Interviewer: What surface does this nanobody cover on its target, a DUF2442 domain-containing protein from Gammaproteobacteria?

Designer: A largely helical face with many acidic side chains and some aromatic ones, plus neighbouring loops. All structures and binding effects here are computed predictions, not measurements.

Interviewer: The target sequence is MNTPIDLKLDGKTVARITACSYETPWATGKVEFEDQSLFKKLIAVTSMSSFDLEMDELGLEDDEEERIWNSKLGELGISWDDLKLDHDGRWAISPADSDSQPIFSPRFYESGFMDWRQ

The starting nanobody, numbered sequentially rather than by an antibody scheme, is QVQLVESGGGLVQAGGSLRLSCAASGNLLDLITMGWYRQTPGSQRELVATIKSYKNFDAGNTNYVDSVKGRFTISGDNAKNTVYLQMSSLKPEDTAVYYCNLLQLDPEEEKRYRYWGQGTQVTVSS

This is the structural model for those sequences.
């Protein structure tokens, strides 16, 4: 896949991806956002998704689970609306000299890297 | 207002395979996690596998408990609102009632809604 790659949210380029590699089932790349506030928010949304998976293993009662989940949102500094950024149908990449193609399950890290499924 | 219908359970010899299905219907939202849990008599219900995606279970983010990694695969079919659990290399210890679960998030109401199926028996004989 030719770099640099445009990362698109709702059809609009929000970041550039370089240094791509593939380790089944994930692609990985270094990502640079112009809007650092958006990048930080995406990292937090990624962390919330990871926390959701951890909670599923705990077997908590519904109201206790809801309280802990809401507390984690506050800790990460994200809103309920920010969770819509975790929408697979909103994300695509556009490699150099290629048409845009959808991607799935994008995850964003403080290391400056992201991964996704194709 | 959401209903889950499991199918595919049954009796199988150790080393065999089964495929469970869970079809969801009703007022489905966009942020959904579906999964499989299992329970034996006298024990708490335990997580087996989950798949999370916004409107696309075909490529959803999956998670597995360690005891089933490499043997079980969760997948989905968005057109049918259905998730599957492909179980392979089954062991007597996998004998349990398997329950489908759906968690959906409603950002507008700021609520989490969780639904359970009635369960399907899986019995693995030695």

Each variant is compared with the template, the best design so far. Take D to L at position 106 in the binder's CDR3, where the aspartate grazes target W80. Explain what that does to binding.

Designer: It impairs predicted binding. The leucine finds no lasting partner, and binder L47 loses contact with target D56. A greasy side chain may simply be left in water.

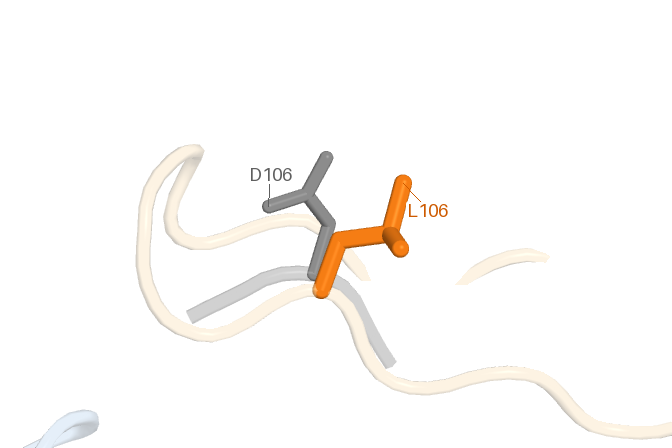
D to L at position 106, with no target residue near enough to draw; close-ups show old side chains in gray, new ones in orange and target residues in blue. Throughout, dashed lines are the polar contacts of just the one model drawn; a bond that most other predictions lack is treated as absent in the text.

Interviewer: Binder N56, in CDR2, rests against target F104. Does N to I at position 56 make the nanobody less effective?

Designer: No, it is predicted to be about equally effective. Isoleucine keeps no steady contact, so that touch on F104 probably contributes little.

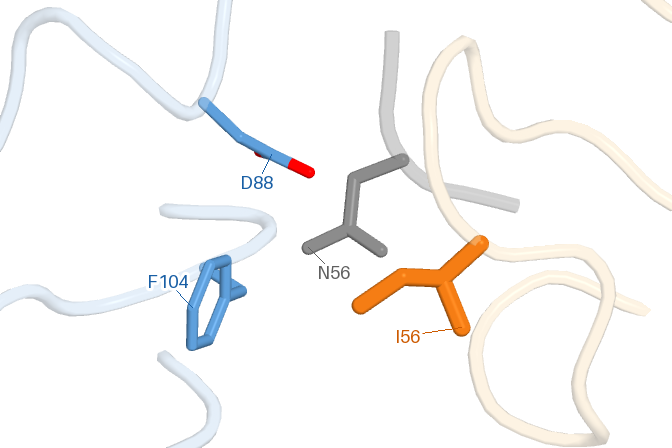
N to I at position 56, with target D88 and F104.

Interviewer: In CDR3, binder E110 lies against target W80, and binder R114 forms salt bridges with target D56 and E65. Do E to I at position 110 and R to G at position 114 together improve binding?

Designer: No, predicted binding is far worse, and no reliable bound arrangement emerges. Losing the salt bridges is a plausible cause, but this variant cannot separate the swaps.

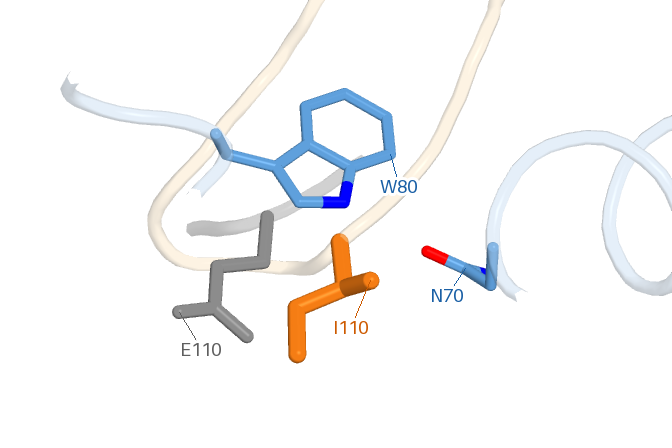
E to I at position 110, with target N70 and W80.

Interviewer: Binder A59, in CDR2, touches target F104 and makes a backbone hydrogen bond to target S105. Describe the affinity change from A to L at position 59.

Designer: Predicted affinity holds steady. Leucine contacts F104 and target R117, and the backbone bond moves to R117. It looks like an even trade.

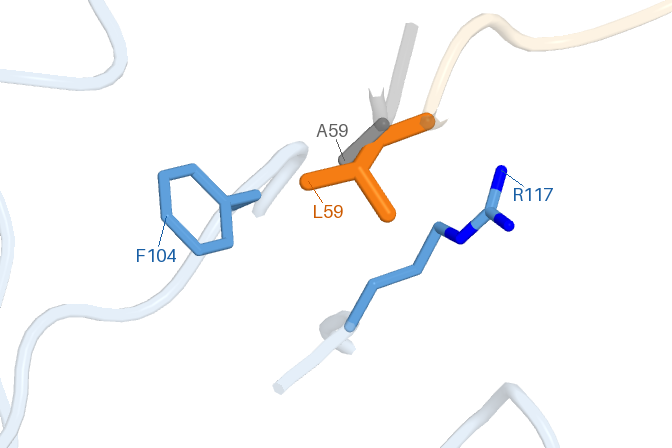
A to L at position 59, with target F104 and R117.

Interviewer: Binder L105 sits against target W69 and W80. Binder R112, also in CDR3, pairs with target D52 and E65 and lies along E65, E66 and W69. Do L to F at position 105 and R to K at position 112 help or hurt?

Designer: Together they hurt the prediction badly, leaving no trustworthy pose. Phenylalanine might crowd the tryptophans, or lysine might fit less well than arginine, but neither can be singled out.

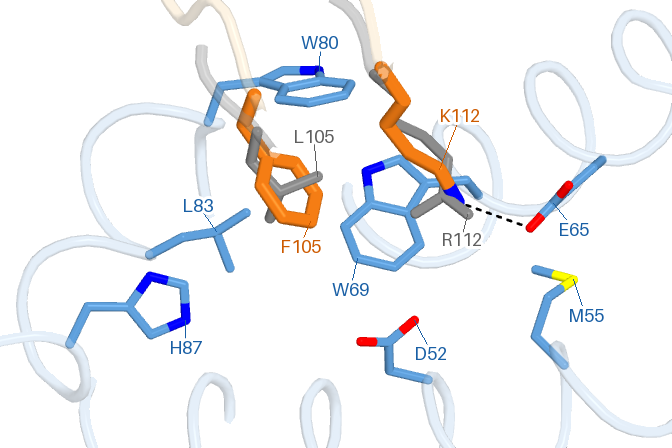
L to F at position 105 and R to K at position 112, with target D52, M55, E65, W69, W80, L83 and H87.

Interviewer: Binder T33, in CDR1, only brushes target D56. What does T to H at position 33 do?

Designer: It leaves predicted binding essentially unchanged. Histidine reaches target L53 and hydrogen-bonds to D56, but binder L31 loses target H87, which may cancel the gain.

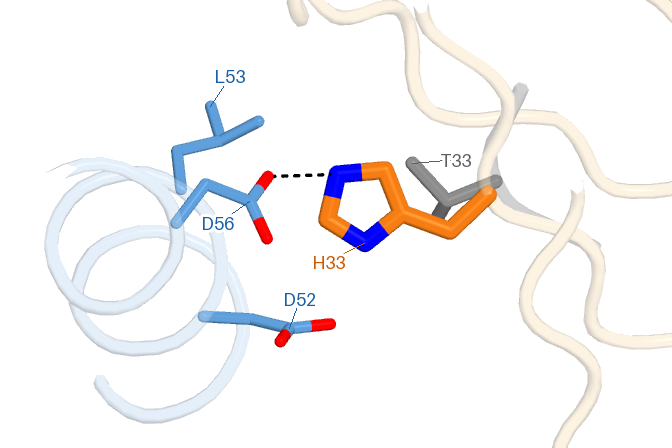
T to H at position 33, with target D52, L53 and D56.

Interviewer: Back to binder R114 and its salt bridges with target D56 and E65. Does R to K at position 114 weaken binding?

Designer: No, the prediction is about the same. Lysine keeps those bridges while nearby framework contacts reshuffle, so either positive side chain seems to serve.

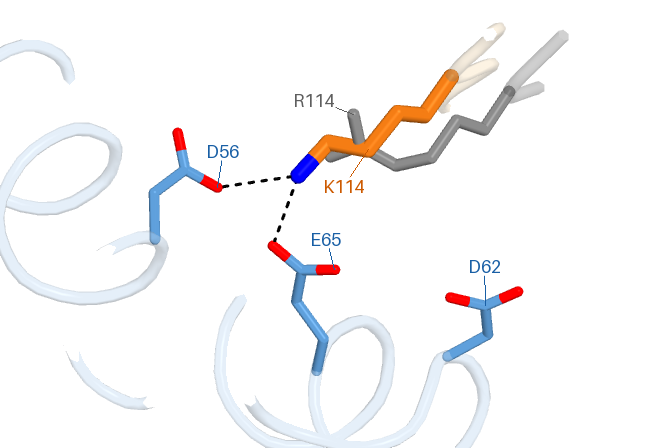
R to K at position 114, with target D56, D62 and E65.

Interviewer: Binder R112 has both salt bridges and close packing. Does R to M at position 112 improve binding?

Designer: No, modelled binding stays about level. Methionine gives up the bridges but still lies along target E65, E66 and W69, and binder Y37 gains a hydrogen bond to target D56. Packing may matter more here than charge, though shifts elsewhere could be compensating.

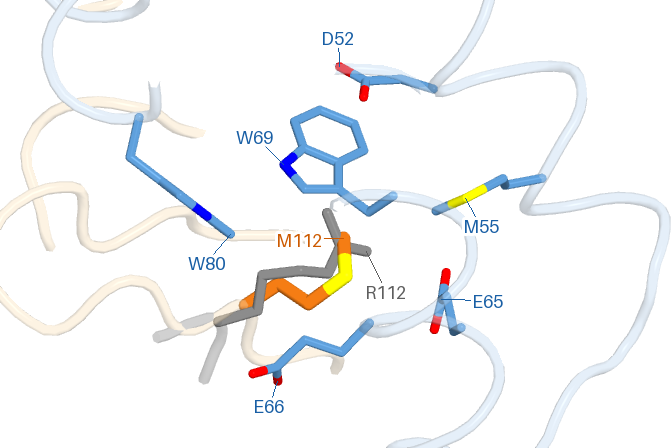
R to M at position 112, with target D52, M55, E65, E66, W69 and W80.

Interviewer: Binder D106 again, at the edge of target W80. How does affinity respond to D to Y at position 106?

Designer: Predicted affinity falls. Tyrosine makes no stable contact, and binder N63 loses its hydrogen bond to target E57. As leucine also does worse, aspartate may support the loop's shape or suit an exposed spot; the contacts don't settle it.

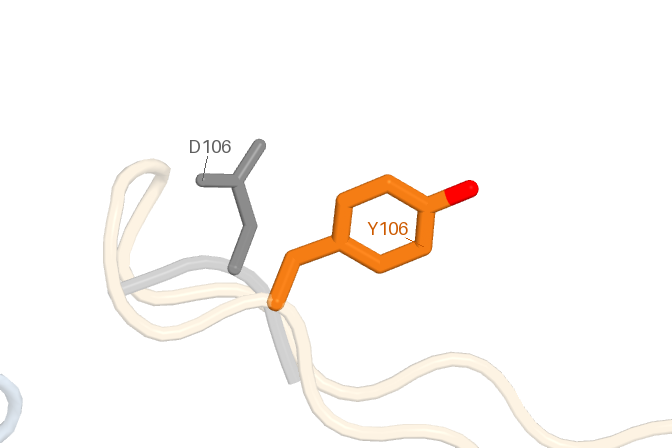
D to Y at position 106, with no target residue near enough to draw.

Interviewer: Binder L103, in CDR3, has no consistent contact with the target. Does L to K at position 103 help or hurt?

Designer: It helps predicted binding, and this variant becomes the template. Lysine forms salt bridges with target D52 and D56. A long, positive side chain reaching those acids apparently outweighs the loss of binder N63's bond to target E57.

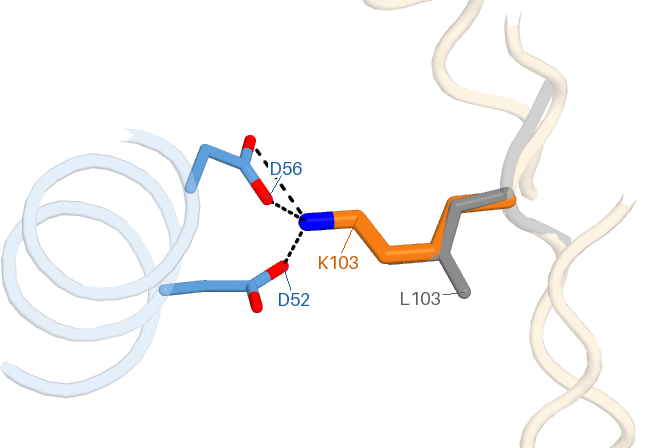
L to K at position 103, with target D52 and D56.

Interviewer: Binder D30, in CDR1, has no regular partner, while binder Y54, in CDR2, leans on target H87. What do D to H at position 30 and Y to Q at position 54 do?

Designer: They enhance predicted binding, and both join the template. Histidine meets H87 and hydrogen-bonds to target D88. Glutamine touches D88 and bonds to the backbone of target D86 and S105, while binder L31 gains target L83. Better polar pairing with this loop is a likely reason, but the credit belongs to the pair.

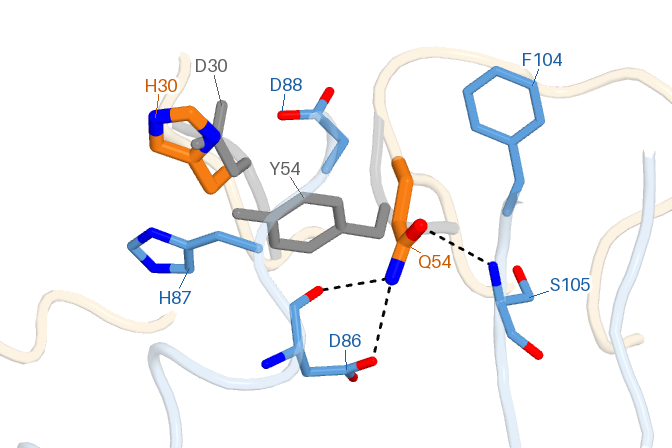
D to H at position 30 and Y to Q at position 54, with the old binder laid onto the new pose and target D86, H87, D88, F104 and S105 drawn.

Interviewer: Binder L105 nestles against target W69 and W80. Is the nanobody less effective with L to I at position 105?

Designer: No, it is expected to bind about as well. Isoleucine keeps both tryptophans, suggesting that either aliphatic shape fits.

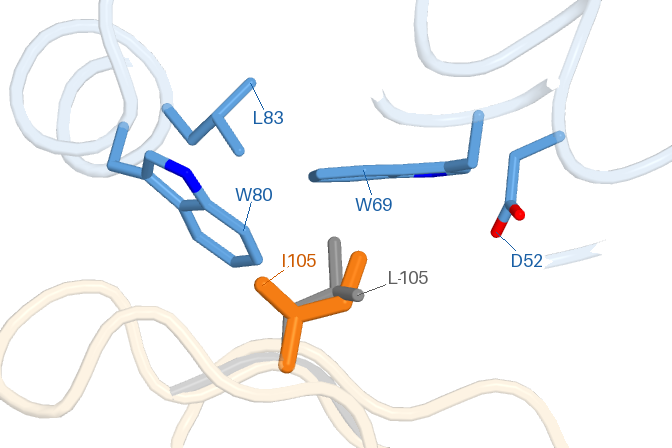
L to I at position 105, with target D52, W69, W80 and L83.

Interviewer: Binder R114 still bridges target D56 and E65. Does R to Q at position 114 give better binding?

Designer: No, it is predicted to bind worse. Glutamine loses the bridges and only skims D56, and several contacts elsewhere go too. Since lysine is tolerated, positive charge is probably what counts.

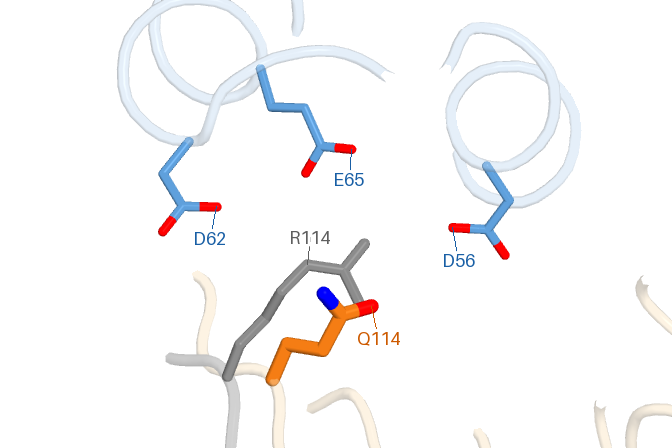
R to Q at position 114, with target D56, D62 and E65.

Interviewer: Binder H30 contacts target H87 and hydrogen-bonds to target D88. Describe the effect of H to S at position 30.

Designer: Predicted affinity drops. Serine hardly reaches H87 and makes no bond to D88. It seems too short, which suggests histidine contributes in its own right.

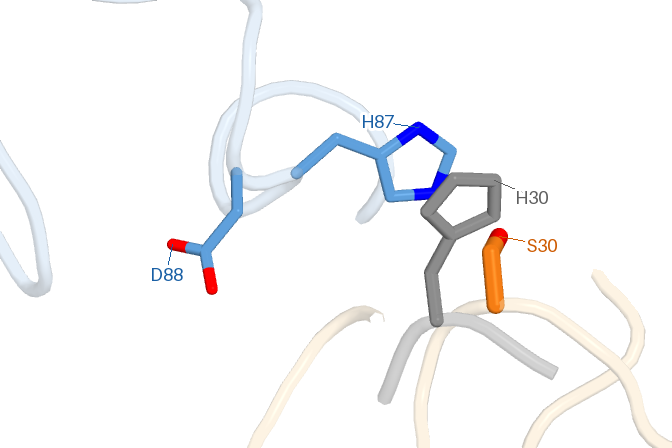
H to S at position 30, with target H87 and D88.

Interviewer: Binder T50, in CDR2, lightly touches target L53 and D56. Does T to E at position 50 help or hurt?

Designer: It helps in the prediction, so the template takes it on. Glutamate fits against L53 and D56, and binder N63 gains a bond to L53's backbone, though the bonds from binder H30 to target D88 and binder Q54 to target D86 disappear. Added packing may outweigh putting a negative charge beside D56, but the contacts don't fully explain it.

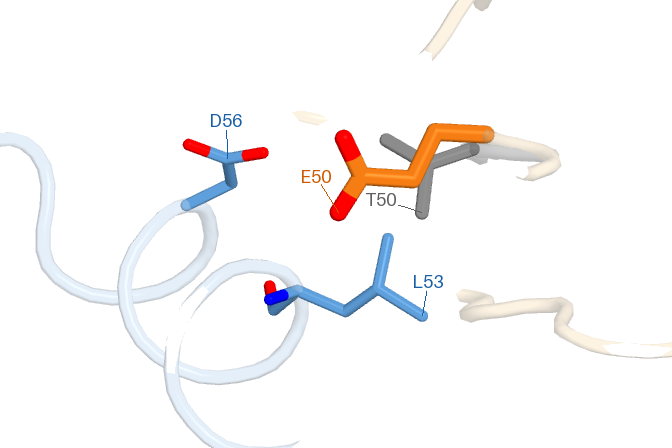
T to E at position 50, with target L53 and D56.

Interviewer: In CDR1, binder L31 lies against target L83, D86 and H87, and binder T33 just reaches target L53. Explain the effect of L to Y at position 31 with T to Q at position 33.

Designer: They impair predicted binding. Glutamine hydrogen-bonds to target D56, but tyrosine keeps only H87, and binder N61 and N63 lose their hydrogen bonds to the target. The bulkier pair may shift the binder, though neither swap is isolated.

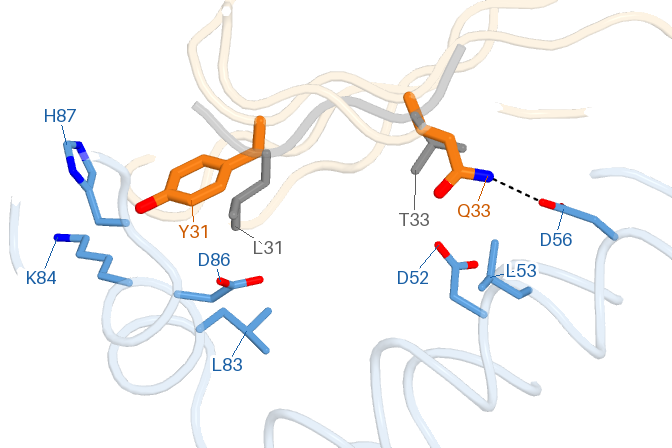
L to Y at position 31 and T to Q at position 33, with target D52, L53, D56, L83, K84, D86 and H87.

Interviewer: Which design comes out best overall?

Designer: The one with D to H at position 30, T to E at position 50, Y to Q at position 54 and L to K at position 103. It is predicted to bind far better than the start, with a confidently modelled interface.

Its sequence is QVQLVESGGGLVQAGGSLRLSCAASGNLLHLITMGWYRQTPGSQRELVAEIKSQKNFDAGNTNYVDSVKGRFTISGDNAKNTVYLQMSSLKPEDTAVYYCNLKQLDPEEEKRYRYWGQGTQVTVSS

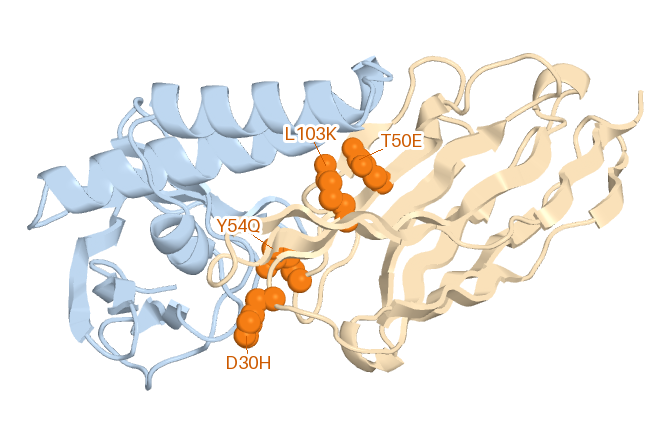
The final complex, with the target in pale blue, the binder in pale orange and side chains that differ from the start as orange spheres.

Interviewer: So what does this target want from a binder?

Designer: The predictions favor positive charge facing target D52, D56 and E65, from lysine at binder position 103 and arginine or lysine at 114. Beside target W69 and W80, they favor leucine or isoleucine at binder position 105 and a long side chain such as arginine or methionine at 112. Near target H87, they favor histidine at binder position 30, introduced with glutamine at 54, and a retained leucine at 31. Glutamate at binder position 50 suits target L53 and D56 despite its charge.

In the binder, they argue against leucine or tyrosine at 106, serine at 30 and losing the charge at 114. They also disfavor tyrosine at 31 with glutamine at 33 and, most strongly, isoleucine at 110 with glycine at 114, or phenylalanine at 105 with lysine at 112.